Target, an XRE family transcriptional regulator from Alphaproteobacteria: MACSREQDDELDLLRRRQLLDASDLGGVIRLRRERLGIAQFELASLAGIDPGNLSKIERGSRRSHLDTYLKLCGILGIDLFAEARS

Starting nanobody (each chain is numbered sequentially): QVQLVETGGGLVQPGGSLRLSCAASGFTFSDYNFGWARQVPGKGLEWVSYITSGGSTLYQDSVKGRFTISRDNAKSTVYLQMNSLKPEDTAVYYCATKRPSSTGDNPEVSWGQGTQVTVSS

This is the structural model for those sequences.
């Protein structure tokens, strides 16, 4: 075993990511929430969404509206950026 | 045993401010997450703000920019500064605490008895 799961999760949060689909962003949301020590229920309540839907969003098993992802990121302090290819 | 006591509620005009306090005892304060939830008559409870044991703060969209949660570990007290109050902020406000969550667990929430906030002209 090279690194603990906590160390691997921290390294993932430090790097910029190219988002290719909803599961990539769901994974970032999950990692940030867990790093903050917050249960899915608490985040779901703050965001005004069902905890079951939050679980699916974090696993990437359901598409959700972009507004929902933006709200979750805003609550968690995740900044999203768009960059045009040159 | 966990005890939480809220103070600072009252009647205030729209646009006014209130500061809620939550005094905690019976556990290691610095290890716990804290939050404020509110209950509007006839509706369910909702979290409005949350502060982690590490000091990170989270807010529901409707209060962001108007409410500020903070904690003072030395006094074992959590605060909610509520500015620019609106009639829709009228509710019983409860302080609540739980252990930080790990993957897959859902620690039980401990609740205070609540303090009434009324925003009316």
């Amino acid at each position: 075993m090279a690194c603990s799961r906590e160390q691997d999760d921290e390294l993932d949060l430090l790097r910029r990511r190219q988002l290719l689909d909803a599961s990539d962003l769901g994974g970032v949301i999950r990692l940030r929430r867990e790093r903050l020590g917050i249960a899915q229920f608490e985040l779901a309540s703050l965001a005004g969404i069902d905890p079951g839907n939050l679980s699916k969003i974090e696993r990437g098993s359901r598409r959700s509206h972009l507004d929902t992802y933006l709200k979750l990121c805003g609550i968690l302090g995740i900044d999203l950026f768009a960059e045009a290819r040159s | 045993q966990v005890q939480l006591v809220e103070t600072g509620g009252g009647l205030v005009q729209p646009g006014g401010s209130l500061r809620l306090s939550c005094a905690a005892s019976g556990f290691t304060f610095s290890d716990y997450n804290f939050g404020w939830a509110r209950q509007v008559p006839g509706k369910g409870l909702e979290w409005v703000s949350y502060i982690t044991s590490g000091g990170s703060t989270l807010y529901q969209d409707s209060v962001k920019g108007r409410f500020t949660i903070s904690r003072d570990n030395a006094k074992s007290t959590v605060y909610l500064q509520m500015n620019s109050l609106k009639p829709e902020d009228t509710a019983v406000y409860y302080c609540a605490t739980k252990r930080p969550s790990s993957t897959g667990d859902n620690p039980e929430v401990s609740w205070g008895q609540g303090t009434q906030v009324t925003v009316s002209s």

All structures and binding changes here are computed predictions, not measurements.

## Variant 1

What does T52I, in the nanobody's CDR2, do to the complex?

Result: It is predicted to destabilize the complex, so it is not kept. Thr52 rests against the target's Leu36 and Ile38. Isoleucine would seem to suit these hydrophobic neighbors, yet it yields no reliable binding mode, perhaps because space is limited.

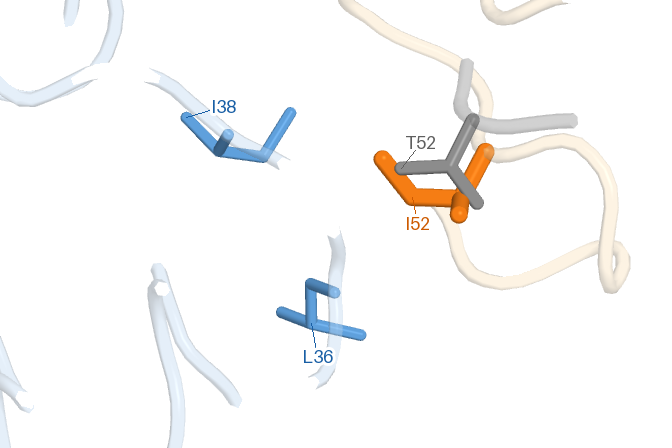
T52I beside target Leu36 and Ile38, with the old side chain gray, the new one orange and target residues blue. Here and below, any dashes link polar atoms that lie close in one sampled model; the description keeps to bonds found in a majority of the models.

## Variant 2

How does Y59T, also in CDR2, fare?

Result: Predicted affinity decreases, and Tyr59 stays. Both side chains only graze the target's Leu46 and Ile75, so the contacts do not explain the loss.

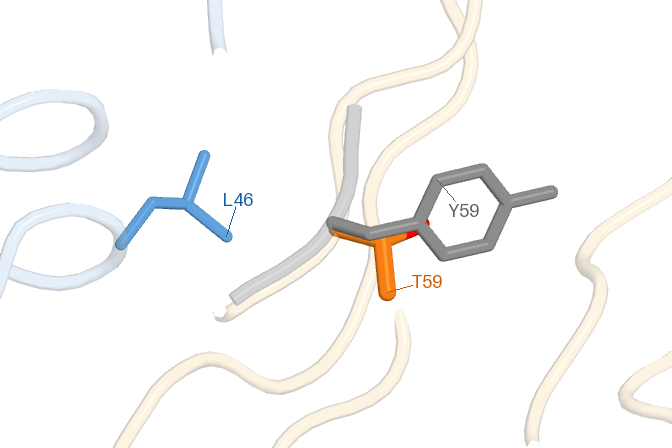
Y59T near target Leu46.

## Variant 3

What happens when N33R in CDR1 is combined with T52W?

Result: Predicted affinity decreases sharply, and neither is kept. The nanobody's Asn33 hydrogen-bonds to the backbone of target Gly37, close to where Thr52 packs. With both enlarged, the complex cannot be modelled reliably. Crowding is plausible, but either substitution could be responsible.

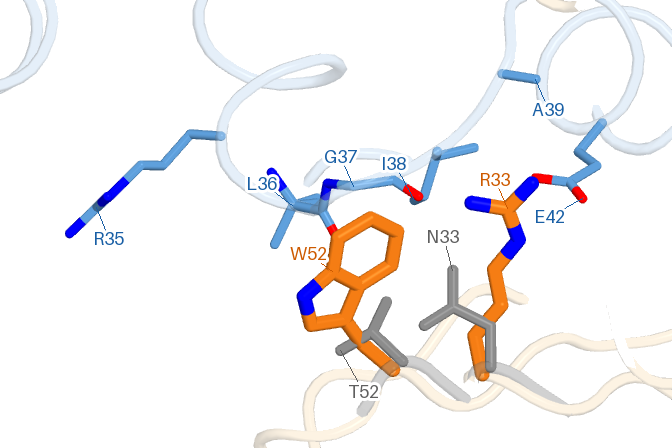
N33R and T52W laid onto the earlier pose, near target Leu36, Gly37, Ile38 and Glu42.

## Variant 4

What is the effect of Y50R in CDR2?

Result: It is predicted to destabilize the complex greatly and is dropped. Tyr50 lies against the target's Ile38 and Glu42 and hydrogen-bonds to the latter. Arginine could in principle pair with the glutamate, but no clear binding mode emerges, suggesting that charge cannot replace the ring's packing.

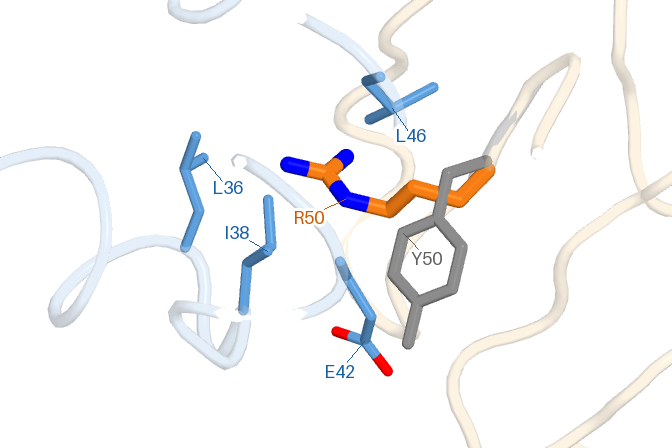
Y50R laid onto the earlier pose, near target Ile38, Glu42 and Leu46.

## Variant 5

How does Y50N compare with the best design so far?

Result: Predicted affinity decreases steeply, so Tyr50 remains. Asparagine can form hydrogen bonds, but is probably too short and polar to cover target Ile38. The nanobody's placement becomes uncertain.

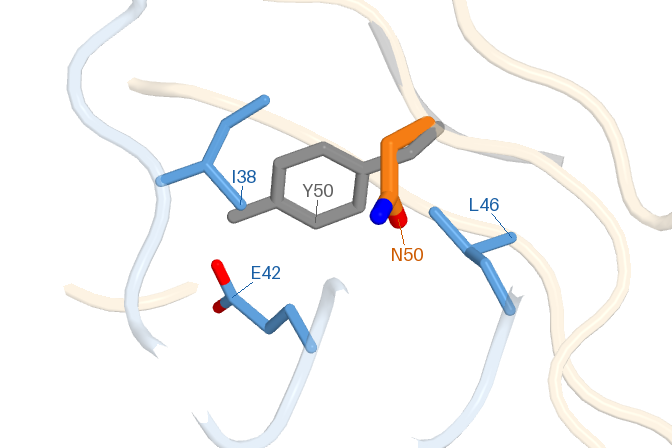
Y50N laid onto the earlier pose, near target Ile38, Glu42 and Leu46.

## Variant 6

What does L58R do in CDR2?

Result: It is predicted to destabilize the complex severely and is discarded. Leu58 nestles among the target's Ile38, Leu46 and Ile75. Burying a charge in this hydrophobic patch is likely costly, and no dependable structure results.

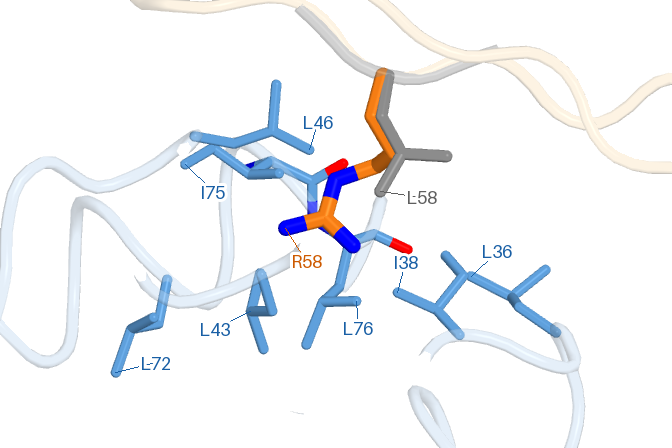
L58R laid onto the earlier pose, among target Ile38, Leu46 and Ile75.

## Variant 7

How does L58W fare together with T103H in CDR3?

Result: There is a large decrease in predicted affinity, and the pair is dropped. Tryptophan may overfill the space Leu58 occupies, while histidine may disrupt Thr103's hydrogen bond to target Glu34. The binding mode is unresolved, and the two effects cannot be separated.

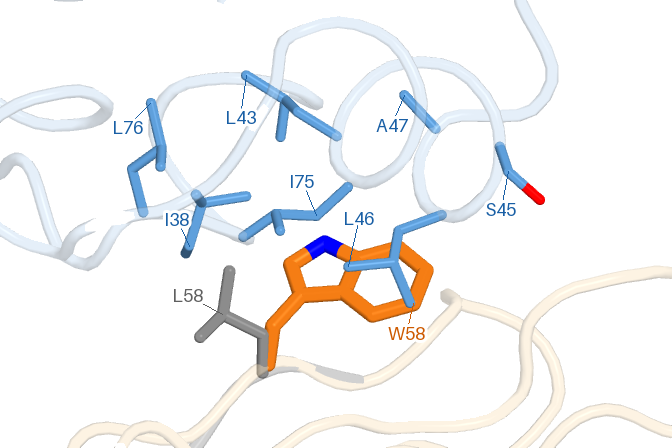
L58W laid onto the earlier pose, among target Ile38, Leu46 and Ile75.

## Variant 8

What follows from K98E in CDR3?

Result: It is predicted to destabilize the complex strongly, so Lys98 stays. The lysine forms a salt bridge with target Glu42. Reversing the charge presumably turns attraction into repulsion, and the nanobody has no clear placement.

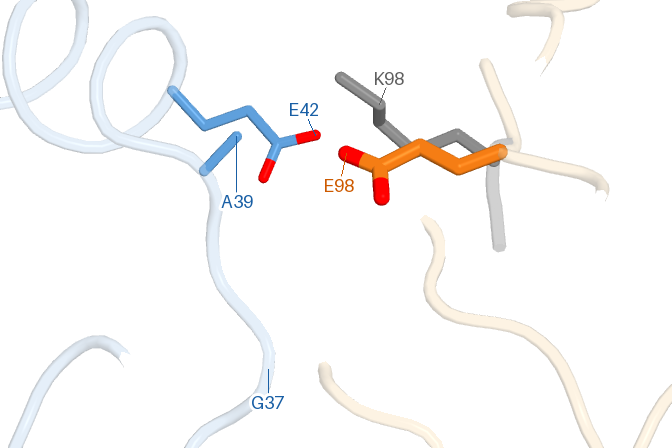
K98E laid onto the earlier pose, near target Gly37, Ala39 and Glu42.

## Variant 9

What about K98A with V109I, both in CDR3?

Result: Predicted affinity decreases greatly, and neither is retained. Alanine cannot pair with target Glu42, while Val109 has no stable target contact to lose. The missing salt bridge is the likelier cause, though the pairing and an unreliable structure leave this unproven.

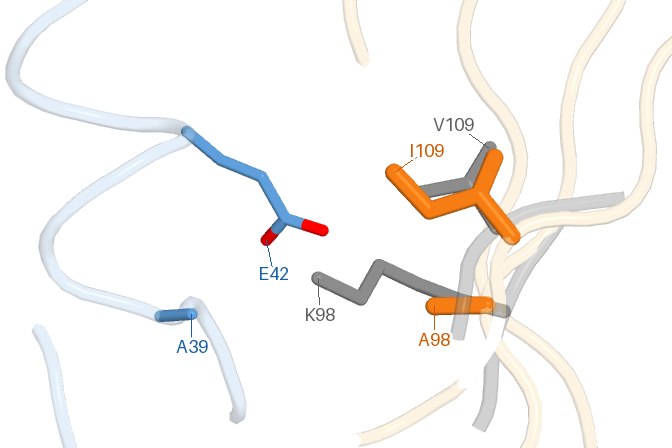
K98A and V109I laid onto the earlier pose, near target Ala39 and Glu42.

## Variant 10

How does Y50W affect the complex?

Result: It is predicted to stabilize the complex and gives the best design so far. Trp50 gives up the hydrogen bond to target Glu42, but still packs against Ile38 and Glu42 and now reaches Leu46. The nanobody's Leu58 also gains contact with target Leu36, and its Gln60 with Leu46. Together with the arginine and asparagine variants, this suggests that a broad aromatic surface matters more here than hydrogen bonding.

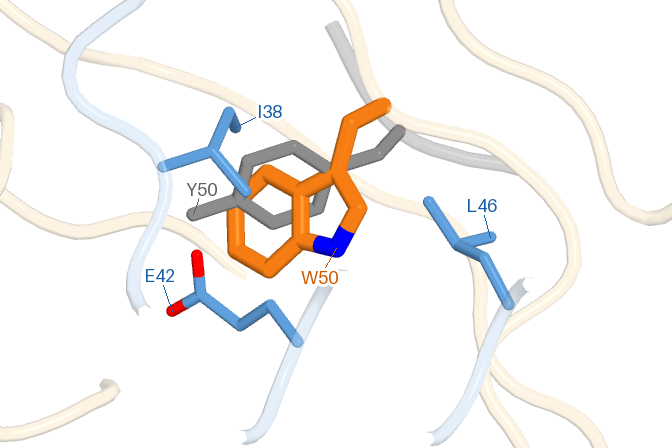
Y50W beside target Ile38, Glu42 and Leu46.

## Variant 11

With Trp50 in place, what do T57D in CDR2 and N106M in CDR3 do?

Result: The pair is predicted to destabilize the complex and is set aside. Thr57 and Asn106 only brush target Ile75 and Ala39, respectively, and neither replacement holds a contact. The nanobody shifts: its Asn33 trades the Gly37 backbone for Glu42, and Trp50 gains Phe41, while its framework Trp47 loses Leu46 and a backbone hydrogen bond to Ser45. Either substitution could drive the shift.

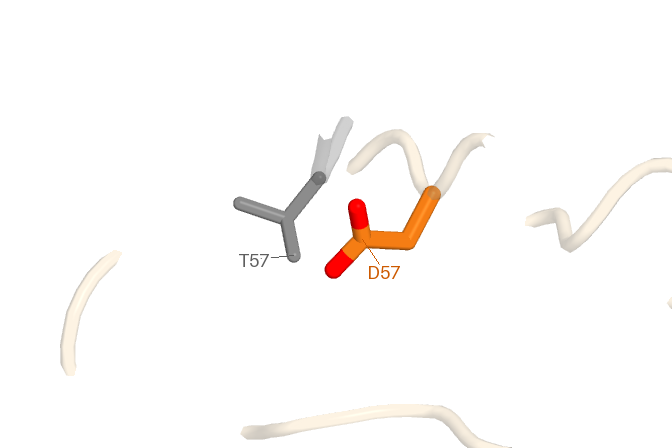
T57D, with no target residue close enough to be drawn.

## Variant 12

What is the effect of S56N in CDR2?

Result: Predicted affinity increases, and Asn56 joins Trp50 in the best design so far. Ser56 merely skims the target's Arg32 and Leu36, whereas asparagine settles against Leu36. Its extra length probably closes a gap at the edge of the interface.

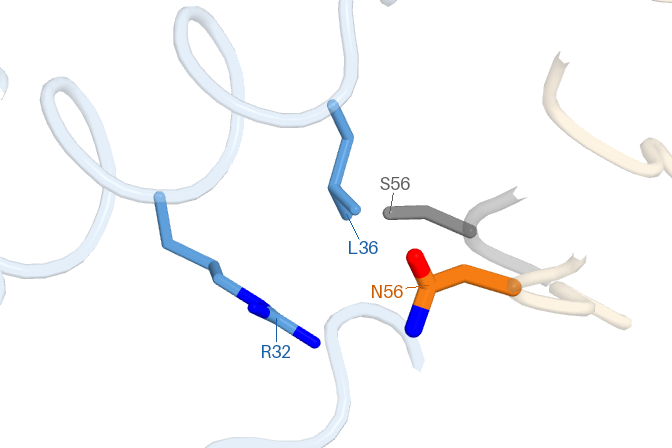
S56N near target Arg32 and Leu36.

## Variant 13

How does L58F fare on this design?

Result: Predicted affinity decreases sharply, so Leu58 stays. Phenylalanine is hydrophobic too, yet gives no trustworthy binding mode. The patch formed by target Ile38, Leu46 and Ile75 seems to select for shape, suiting branched leucine over a rigid ring.

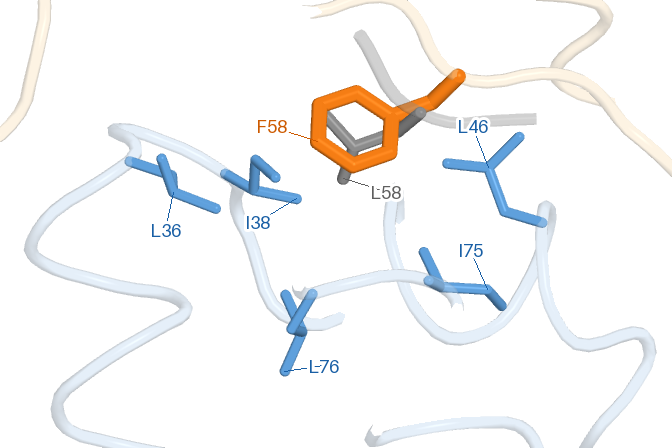
L58F among target Ile38, Leu46 and Ile75.

## Variant 14

What does S101L in CDR3 change?

Result: It is predicted to destabilize the complex and is not kept. Ser101 touches target Ala39 and makes a backbone-to-backbone hydrogen bond with Gly37. Leucine packs along Gly37, Ile38 and Ala39, but that bond disappears, as does the one from the nanobody's Thr103 to Glu34. The added packing apparently does not repay these losses.

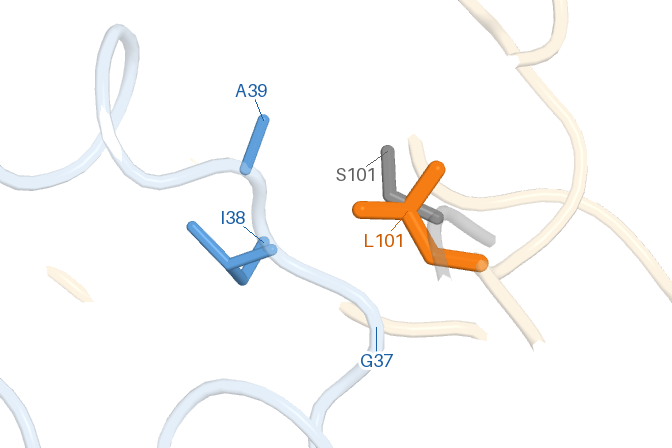
S101L beside target Gly37, Ile38 and Ala39.

## Variant 15

What happens with P100S in CDR3?

Result: A large decrease in predicted affinity keeps Pro100 in place. Proline rests on target Gly37, while serine makes no lasting contact. The nanobody's Ser101 also loses its hold on Gly37 and Ala39, and Thr103 its bond to Glu34. Without a contact at position 100, this stretch of CDR3 may be poorly anchored.

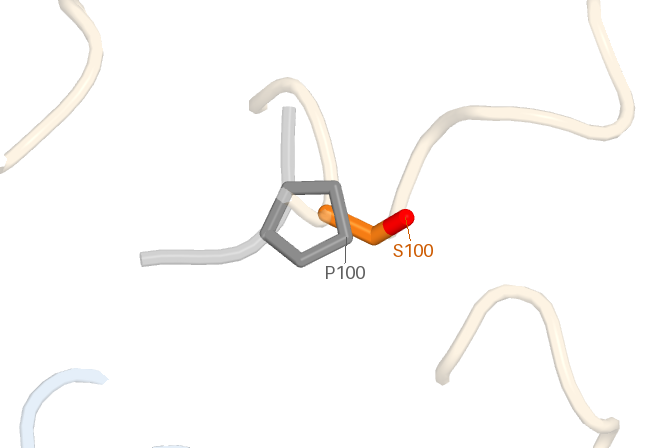
P100S with the old binder laid onto the new pose and no target residue close enough to be drawn.

## Variant 16

How do L58G and K98R fare together?

Result: They are predicted to destabilize the complex greatly and are dropped. Glycine removes the side chain that fills the target's hydrophobic patch, while arginine keeps the charge facing Glu42 but changes its geometry. No reliable structure emerges, and arginine's own effect remains unknown.

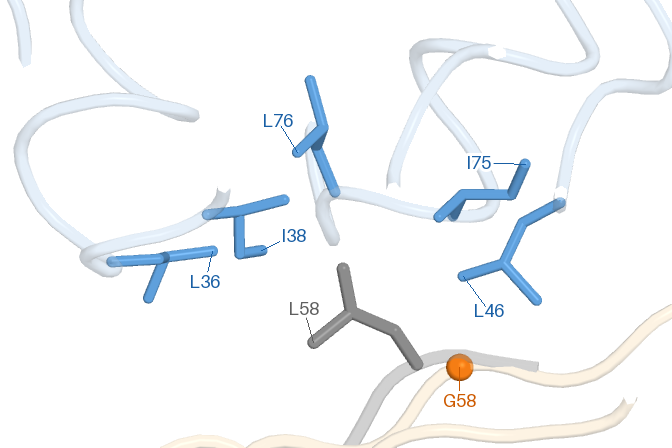
L58G among target Ile38, Leu46 and Ile75.

## Variant 17

What does N33A do in CDR1?

Result: Predicted affinity decreases steeply, and Asn33 is retained. Alanine cannot reproduce the hydrogen bond to the backbone of target Gly37, and the nanobody shifts. Its Trp50 loses Leu46, Thr52 loses Ile38, and Ser101 loses its bond to Gly37. Asn33 thus appears to help position the other loops.

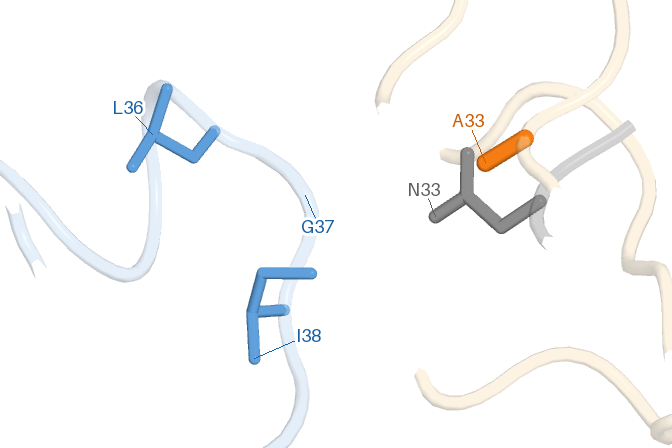
N33A near target Leu36, Gly37 and Ile38.

## Variant 18

What is the effect of N106H in CDR3?

Result: It is predicted to destabilize the complex strongly and is discarded. Asn106 only grazes target Ala39, and histidine holds no contact. Elsewhere, the nanobody's Thr52, Ser101 and Thr103 lose their contacts with Ile38, Ala39 and Glu34, respectively. The effect looks indirect, perhaps through the shape of CDR3.

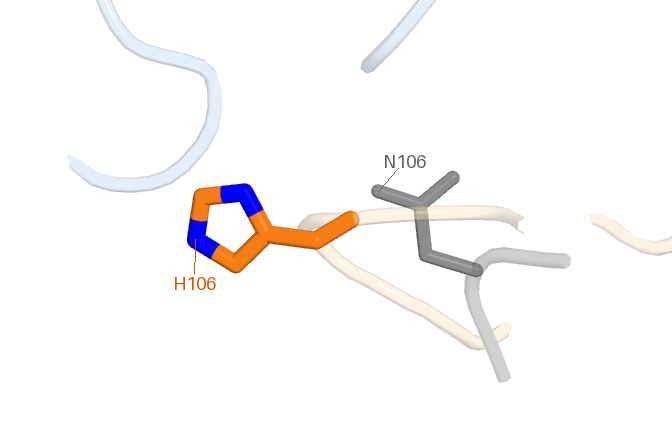
N106H with the old binder laid onto the new pose and no target residue close enough to be drawn.

## Variant 19

How do P100H and V109Y, both in CDR3, fare together?

Result: Predicted affinity increases, and both are kept. Where Pro100 only rests on target Gly37, His100 packs against Leu36 and Gly37 and hydrogen-bonds to the backbone of Arg35 and Leu36. Tyr109, unlike valine, reaches target Glu42 with packing and a hydrogen bond.

The nanobody's Asn33 and Lys98 gain hydrogen bonds to the backbone of Leu36 and Gly37, respectively, and Thr103 packs against Glu34. These gains seem to outweigh the lost contacts of Trp50 with Leu46, Thr52 with Ile38 and Ser101 with Gly37. Neither substitution can be credited alone.

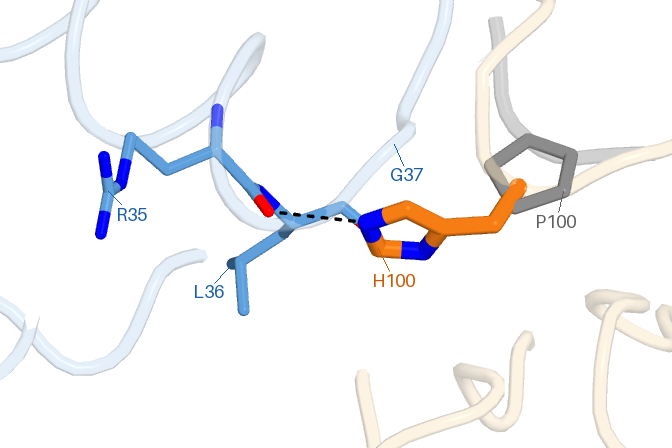
P100H beside target Arg35, Leu36 and Gly37.

## What this target wants

The best design overall carries Y50W, S56N, P100H and V109Y. Its interface is modelled with confidence, and its predicted affinity is far above that of the starting nanobody.

Final sequence: QVQLVETGGGLVQPGGSLRLSCAASGFTFSDYNFGWARQVPGKGLEWVSWITSGGNTLYQDSVKGRFTISRDNAKSTVYLQMNSLKPEDTAVYYCATKRHSSTGDNPEYSWGQGTQVTVSS

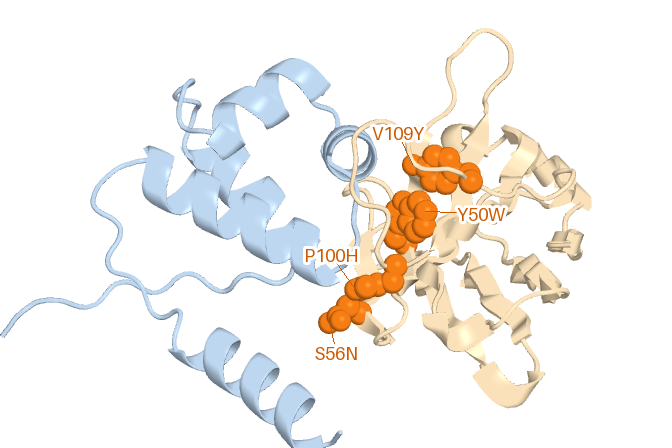
The final complex, with the target pale blue, the nanobody pale orange and side chains that differ from the start as orange spheres.

On the target's hydrophobic patch of Ile38, Leu46 and Ile75, the predictions favor leucine at nanobody position 58, with a large aromatic alongside at 50. Target Leu36 suits modest side chains, Thr52 and Asn56, while the framework's Trp47 and Gln60 cover target Leu46.

The target's backbone from Arg35 to Gly37, where a helix turns into a loop, calls for hydrogen-bond partners, supplied by the nanobody's Asn33, Lys98 and His100. Target Glu42 favors the positive charge of Lys98 and also accepts a hydrogen bond from Tyr109, though His100 and Tyr109 are supported only as a pair.

The predictions argue against a charge or ring at nanobody position 58, a nonaromatic polar residue at 50, extra bulk at 52 or 101, an acid at 98, and shrinking 33 or 100. They also favor leaving Tyr59 and Asn106 alone, although both make little contact with the target.